Mutating a minibinder against a Bacillales helix-turn-helix regulator

The surface covered by the binder was a largely polar patch of helices and loops on a helix-turn-helix transcriptional regulator from Bacillales. The binder was a helical miniprotein of 90 residues. Every structure and binding outcome described here was computed, and none came from an experiment.

Target sequence: MIYNLITQDTYEGVNTLAKEVKLRLRVLLAEKEWEQKDLVERTNLTNRAVSDLYNDKTKSYTKATLNELVQAFDVTDMNELFKIVETKDDVEDR

Starting binder: NNLSKEEKSMIEEEILYKALVKNLKDIFGVEDEFIADMLFDVFATYAKLGDEQGILEEMLEVLAEKGVPFTEDTVKEFISKAMIIWRALN

The predicted pose of the binder on its target:
């Protein structure tokens, strides 16, 4: 049940974590000067998957998706794909 | 052609996605958008790669991780139905 509480609470502004993982997809697309459709055309990802990734709607990442992203952007370090950001409570402090 | 390449691709994806959502409910009794999204991503990505074994292996892992009861035969049935639609679209 702890997974359900954490998942349910994130949309109501309750932060159970001080840090959060964010996908750097928008930055990677901007550096390549790609639109979302370009990523779709260059990968085996679907339009739906790319849209969800771009809009931070993805809750769990499949290995298939991660492999496609690593290959498309020629990533050699997962820190190129993901960053850790601090939650609103820690960043805005007060 | 009066549809862009992108518009046609999105229509084909929606057809497949809706079928997968229906089959997820029919075969596994699950109505969960996030599980459906993960299984759709696994299926479509590996199908484009031509890696049918990858579909099976990762779907088994997703279902196990999400606590969905399954058998290998129910997962193979799910994949088979999706593959019929995929081949008709591609």
């Amino acid at each position: 049940m702890i997974y359900n509480l954490i998942t349910q609470d994130t949309y109501e502004g309750v932060n159970t974590l001080a840090k959060e993982v964010k996908l750097r997809l928008r930055v990677l697309l901007a550096e390549k000067e790609w639109e979302q459709k370009d990523l779709v055309e260059r990968t085996n990802l679907t339009n739906r998957a790319v849209s969800d990734l771009y809009n931070d709607k993805t809750k769990s990442y499949t290995k298939a998706t991660l492999n496609e992203l690593v290959q498309a952007f020629d990533v050699t370090d997962m820190n190129e794909l993901f960053k850790i950001v601090e939650t609103k409570d820690d960043v805005e402090d007060r | 052609n009066n549809l862009s390449k992108e518009e046609k691709s999105m229509i084909e994806e929606e057809i497949l996605y809706k079928a997968l959502v229906k089959n997820l409910k029919d075969i596994f009794g699950v109505e969960d958008e996030f599980i459906a999204d993960m299984l759709f991503d696994v299926f479509a990505t590996y199908a484009k790669l031509g890696d049918e074994q990858g579909i099976l292996e990762e779907m088994l892992e997703v279902l196990a991780e999400k606590g969905v009861p399954f058998t290998e035969d129910t997962v193979k049935e799910f994949i088979s139905k999706a593959m019929i639609i995929w081949r008709a679209l591609n």

Binder helix 1 lay against target T46, N47 and R48. Helix 2 ran from the target loop around K59 and S60 to target N44, A64 and E68, and helix 3 met target T62, K63 and A64. Each step mutated the incumbent, the best design up to that point.

The first step was A44->V in helix 2, where the alanine only grazed target N44 and T46. The mutation was predicted to be damaging and was dropped. The valine rested on target T46, but binder T45 lost contact with target N44, so the extra bulk may have displaced its neighbour.

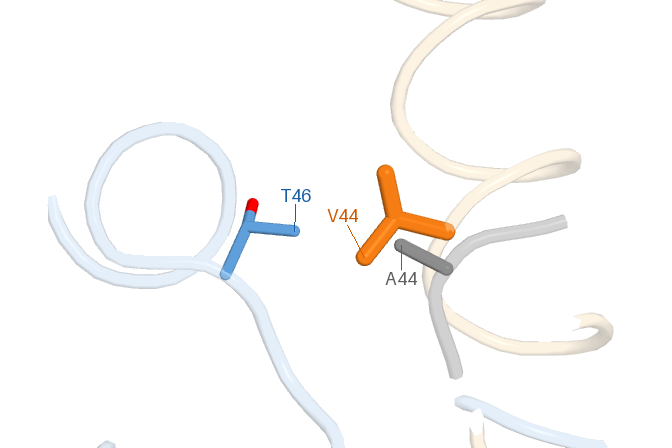
A44->V beside target T46, with the old side chain in gray, the new one in orange and the target in blue. In every panel, a dashed line is a polar contact in that particular model; a bond that most other predictions lack is treated as absent in the text.

F34->E replaced a ring that lay against target K59. This was predicted to be strongly advantageous, and the variant became the incumbent. The glutamate kept that contact and added a hydrogen bond to target S60, although binder F40 came away from target R48. An acidic hydrogen-bond acceptor probably suited this lysine-bearing loop better than an aromatic ring.

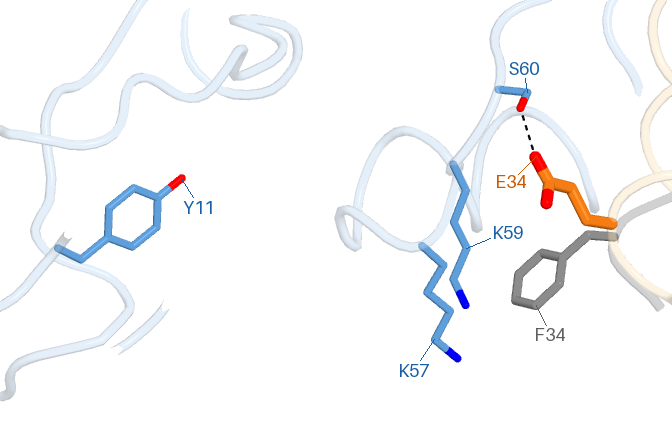
F34->E with target Y11, K57, K59 and S60.

Binder T45, which sat against target N44, A64 and E68, was changed by T45->V. Predicted to be advantageous, the mutation was carried forward. Valine held all three contacts and also reached target L45. It has a methyl where threonine has a hydroxyl, which suggests that this spot preferred a nonpolar group.

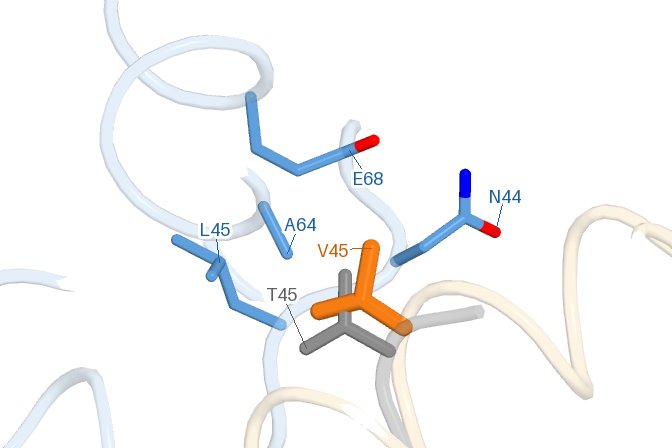
T45->V among target N44, L45, A64 and E68.

In E12->K + D37->N, the glutamate had no lasting target contact, while the aspartate formed a salt bridge with target R48 but lay close to the acidic target D52. The pair was predicted to be advantageous and joined the incumbent. Binder K12 stayed off the interface, N37 leaned on target R48, and binder D41 took over the salt bridge, while binder Y17 lost its hydrogen bond to that arginine. Relief of charge repulsion is a plausible reason, but neither mutation was tested alone.

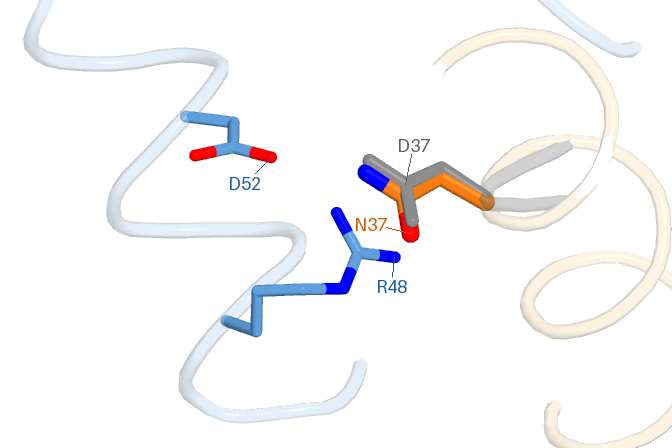
D37->N with target R48 and D52.

E13->Y altered a glutamate that touched target T46 and N47 and hydrogen-bonded to N47 and to the backbone of N47 and R48. The change was predicted to be damaging. Tyrosine kept only the T46 contact, binder M10 left target N47, and binder E6 lost a salt bridge to target K37. The ring presumably could not reproduce the carboxylate's hydrogen bonds.

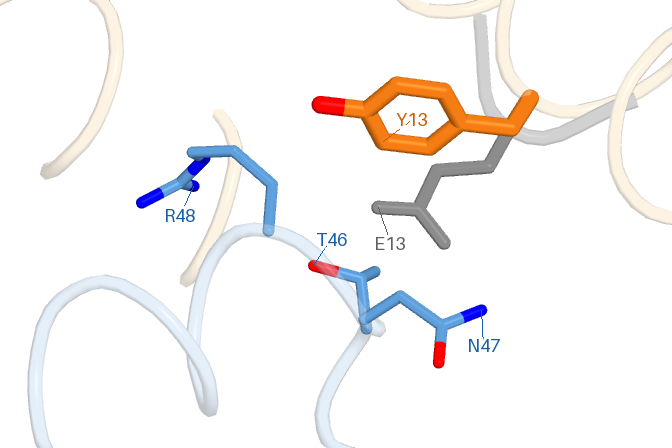
E13->Y facing target T46, N47 and R48.

Next came M10->R, at a methionine resting on target N47. It was predicted to be tolerated, with no clear gain, so the incumbent stood. Arginine preserved the contact and added a hydrogen bond to the same asparagine, perhaps worth little more than the bonds to water it would replace.

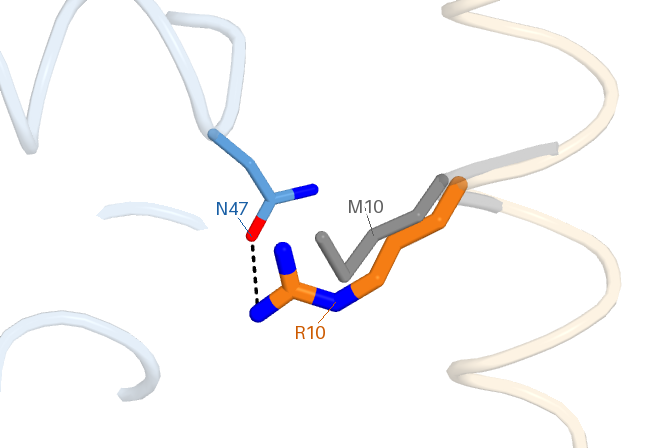
M10->R next to target N47.

Y46->L exchanged a tyrosine that lay on target A64, and the prediction was that this would be damaging. Leucine still touched A64, but binder E58 shifted onto that alanine, losing its contact with target T62 and its hydrogen bond to the target K63 backbone. The binder E6 salt bridge also disappeared. The larger ring may have helped to position E58.

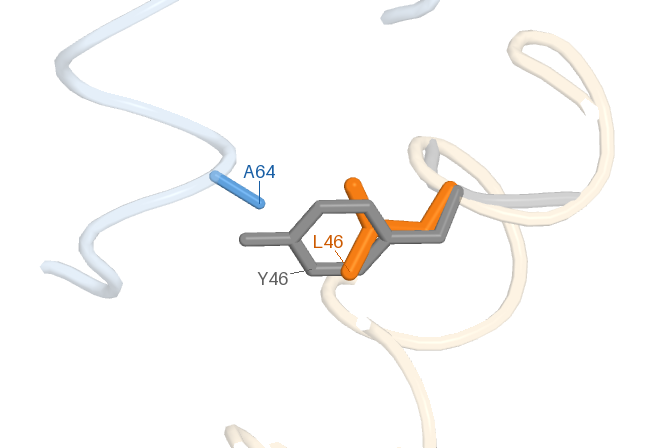
Y46->L beside target A64.

Binder M38 lay across target S60 and T62 before M38->R. This mutation was predicted to be severely damaging. Arginine touched the same two residues, while binder E58 lost target T62 and binder E6 lost target K37. Those changes hardly explain so large an effect, though a positive charge may have been unwelcome near target K59 and K63.

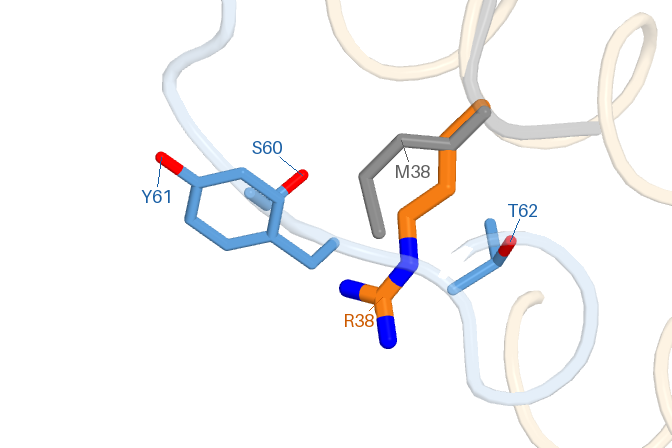
M38->R with target S60, Y61 and T62.

E6->S removed a carboxylate that paired with target K37 but also sat near target E41. The swap was predicted to be tolerated, making little difference, and was not kept. Serine made no persistent contact, so the lost attraction and the lost repulsion may have roughly cancelled.

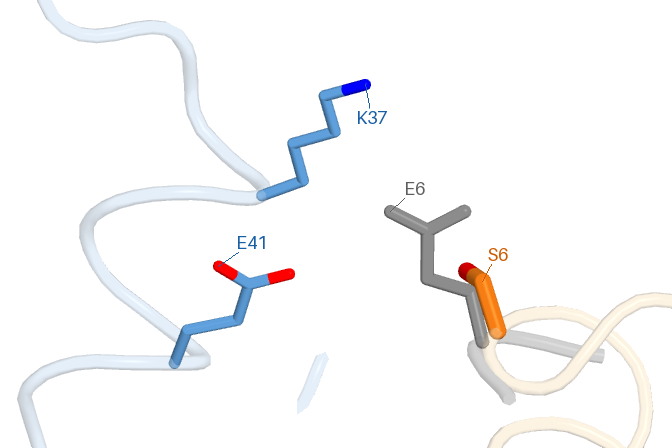
E6->S near target K37 and E41.

F40->R + V45->N changed both the phenylalanine on target T46 and the valine among target N44, L45, A64 and E68. Together they were predicted to be highly damaging. The binder could no longer be placed reliably, so no new contacts could be read. Making two hydrophobic interface residues polar was the likely cause, with the share of each unknown.

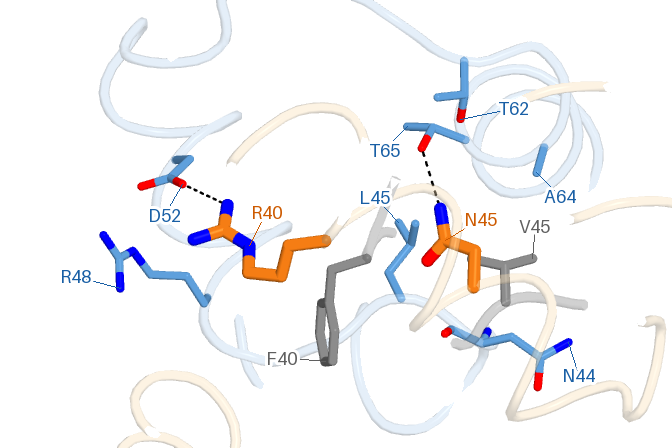
F40->R + V45->N with target N44, L45, R48, D52, T62, A64 and T65.

In helix 3, E58->D + E61->R changed two acids. Binder E58 had touched target T62 and K63 and hydrogen-bonded to the backbone of K63 and A64, while binder E61 formed a salt bridge with target K63. The predicted effect was strongly damaging. Both new side chains merely brushed the target. Aspartate was probably too short to reach the backbone, and arginine could not pair with a lysine.

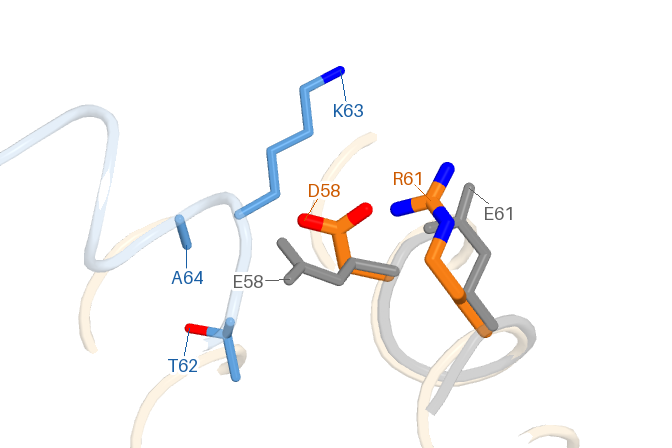
E58->D + E61->R opposite target T62, K63 and A64.

E13->L + E34->D involved two glutamates that bonded to target backbone, the first at N47 and R48 and the second, by now, at K59 and S60. This combination was predicted to be very damaging. Leucine touched only target T46, and aspartate traded the backbone bonds for a salt bridge with target K59. Binder E6, M10 and F40 also lost contacts. A new charge pair apparently could not make up for these losses.

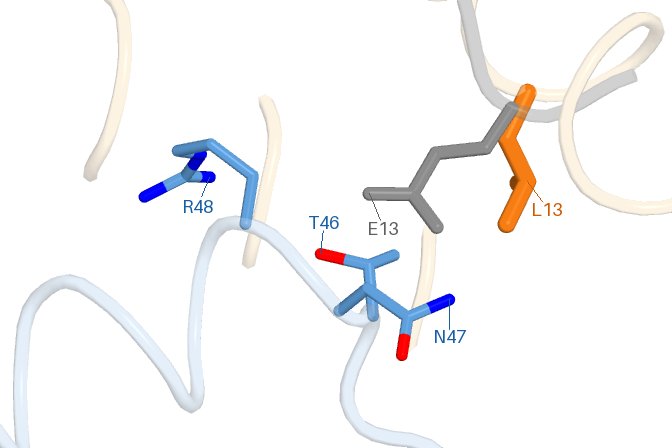
E13->L with target T46, N47 and R48.

The step E6->Y + E58->D changed the partner of target K37 along with the glutamate on the target K63 and A64 backbone. A heavily damaging effect was predicted. Tyrosine only skimmed target N47, aspartate scarcely reached target K63 and A64, and binder E61 lost its salt bridge. Since serine had been tolerated at binder position 6, the shortened acid is the likelier culprit, although tyrosine may have had its own cost.

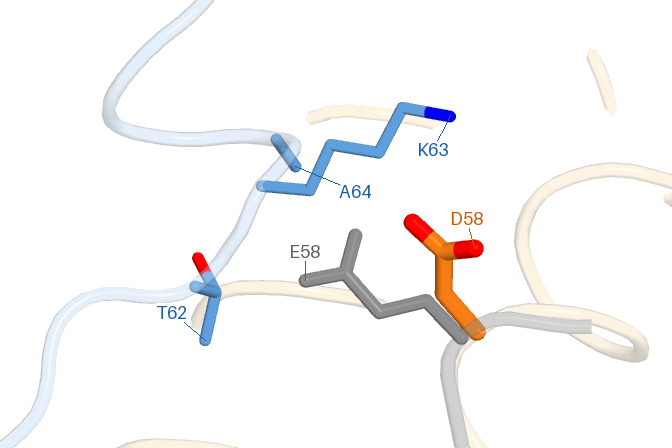
E58->D beside target T62, K63 and A64.

A44->E + L49->K put charges in place of the alanine near target N44 and T46 and a leucine lying on target N44. The pair was predicted to be damaging. Glutamate contacted target T46 and lysine formed a salt bridge with target E68, but binder E58 lost target T62. Crowding at binder position 44 would fit the earlier valine result, though losing the leucine contact could also have mattered.

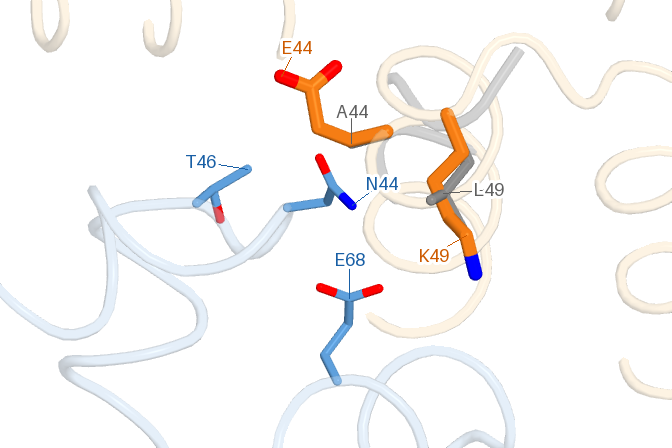
A44->E + L49->K with target N44, T46 and E68.

V45->I added one carbon to the side chain nestled against target N44, L45, A64 and E68. It was predicted to be tolerated but essentially neutral, and valine stayed. Isoleucine additionally reached target T65, while the binder E6 salt bridge was lost. The site seemed to have room for a slightly larger hydrophobe without rewarding it.

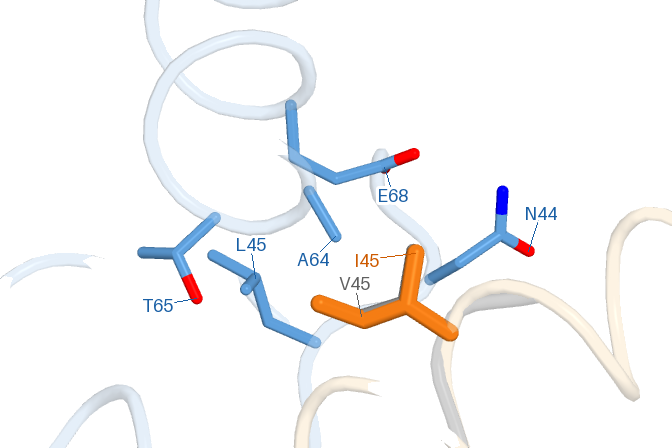
V45->I among target N44, L45, A64, T65 and E68.

S9->L + E58->F replaced a serine that by now hardly met target N47 and the glutamate that engaged target T62, K63 and A64. The result was predicted to be severely damaging. Leucine made only glancing contact with target V40 and N47, and phenylalanine lay on target T62 without hydrogen bonds. Binder N37 and D41 lost target R48 as binder F40 regained it, and the binder E61 salt bridge broke. The missing carboxylate at position 58 was probably the main cause.

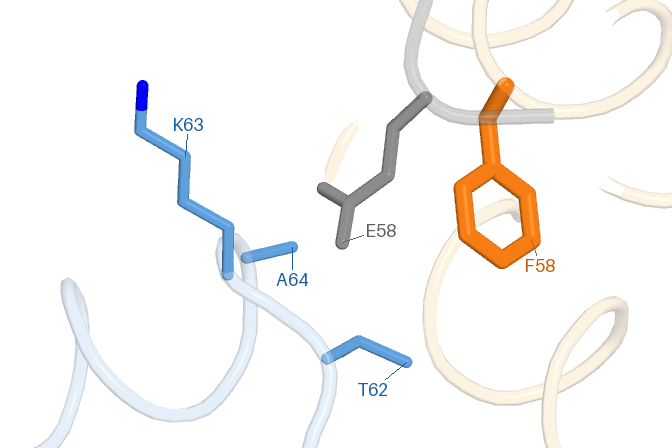
E58->F with target T62, K63 and A64.

The best design overall carried E12->K + F34->E + D37->N + T45->V. This set was predicted to be strongly advantageous relative to the start, and the interface was modelled with confidence.

Final binder: NNLSKEEKSMIKEEILYKALVKNLKDIFGVEDEEIANMLFDVFAVYAKLGDEQGILEEMLEVLAEKGVPFTEDTVKEFISKAMIIWRALN

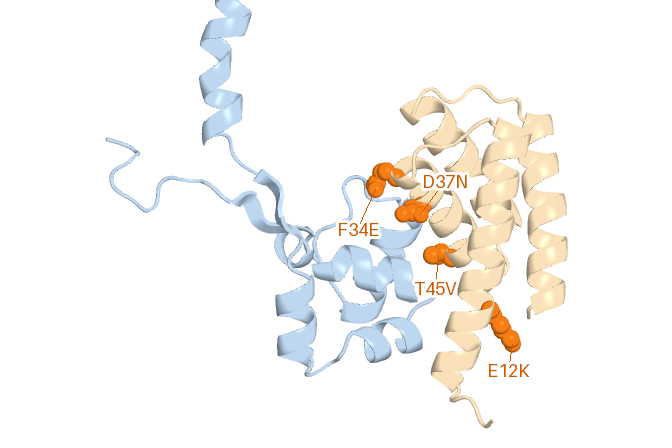
The final complex, with the target in pale blue, the binder in pale orange and the side chains that differ from the start as orange spheres.

For this target, the predictions favored glutamates that reach target backbone: binder E13 at N47 and R48, binder E34 at K59 and S60, and binder E58 at K63 and A64. The case for E58 rested on paired mutations only. They also favored a small branched hydrophobe at binder position 45, with M38 and Y46 retained and F40 lying on target T46. Near target R48 and D52, the preferred design had a neutral binder N37, with binder D41 supplying the salt bridge. Binder positions 6 and 10 each accepted a polar substitute. The changes to avoid, on these predictions, were shortening or removing the three glutamates, arginine at 38, extra bulk at 44, and making 40 and 45 polar together.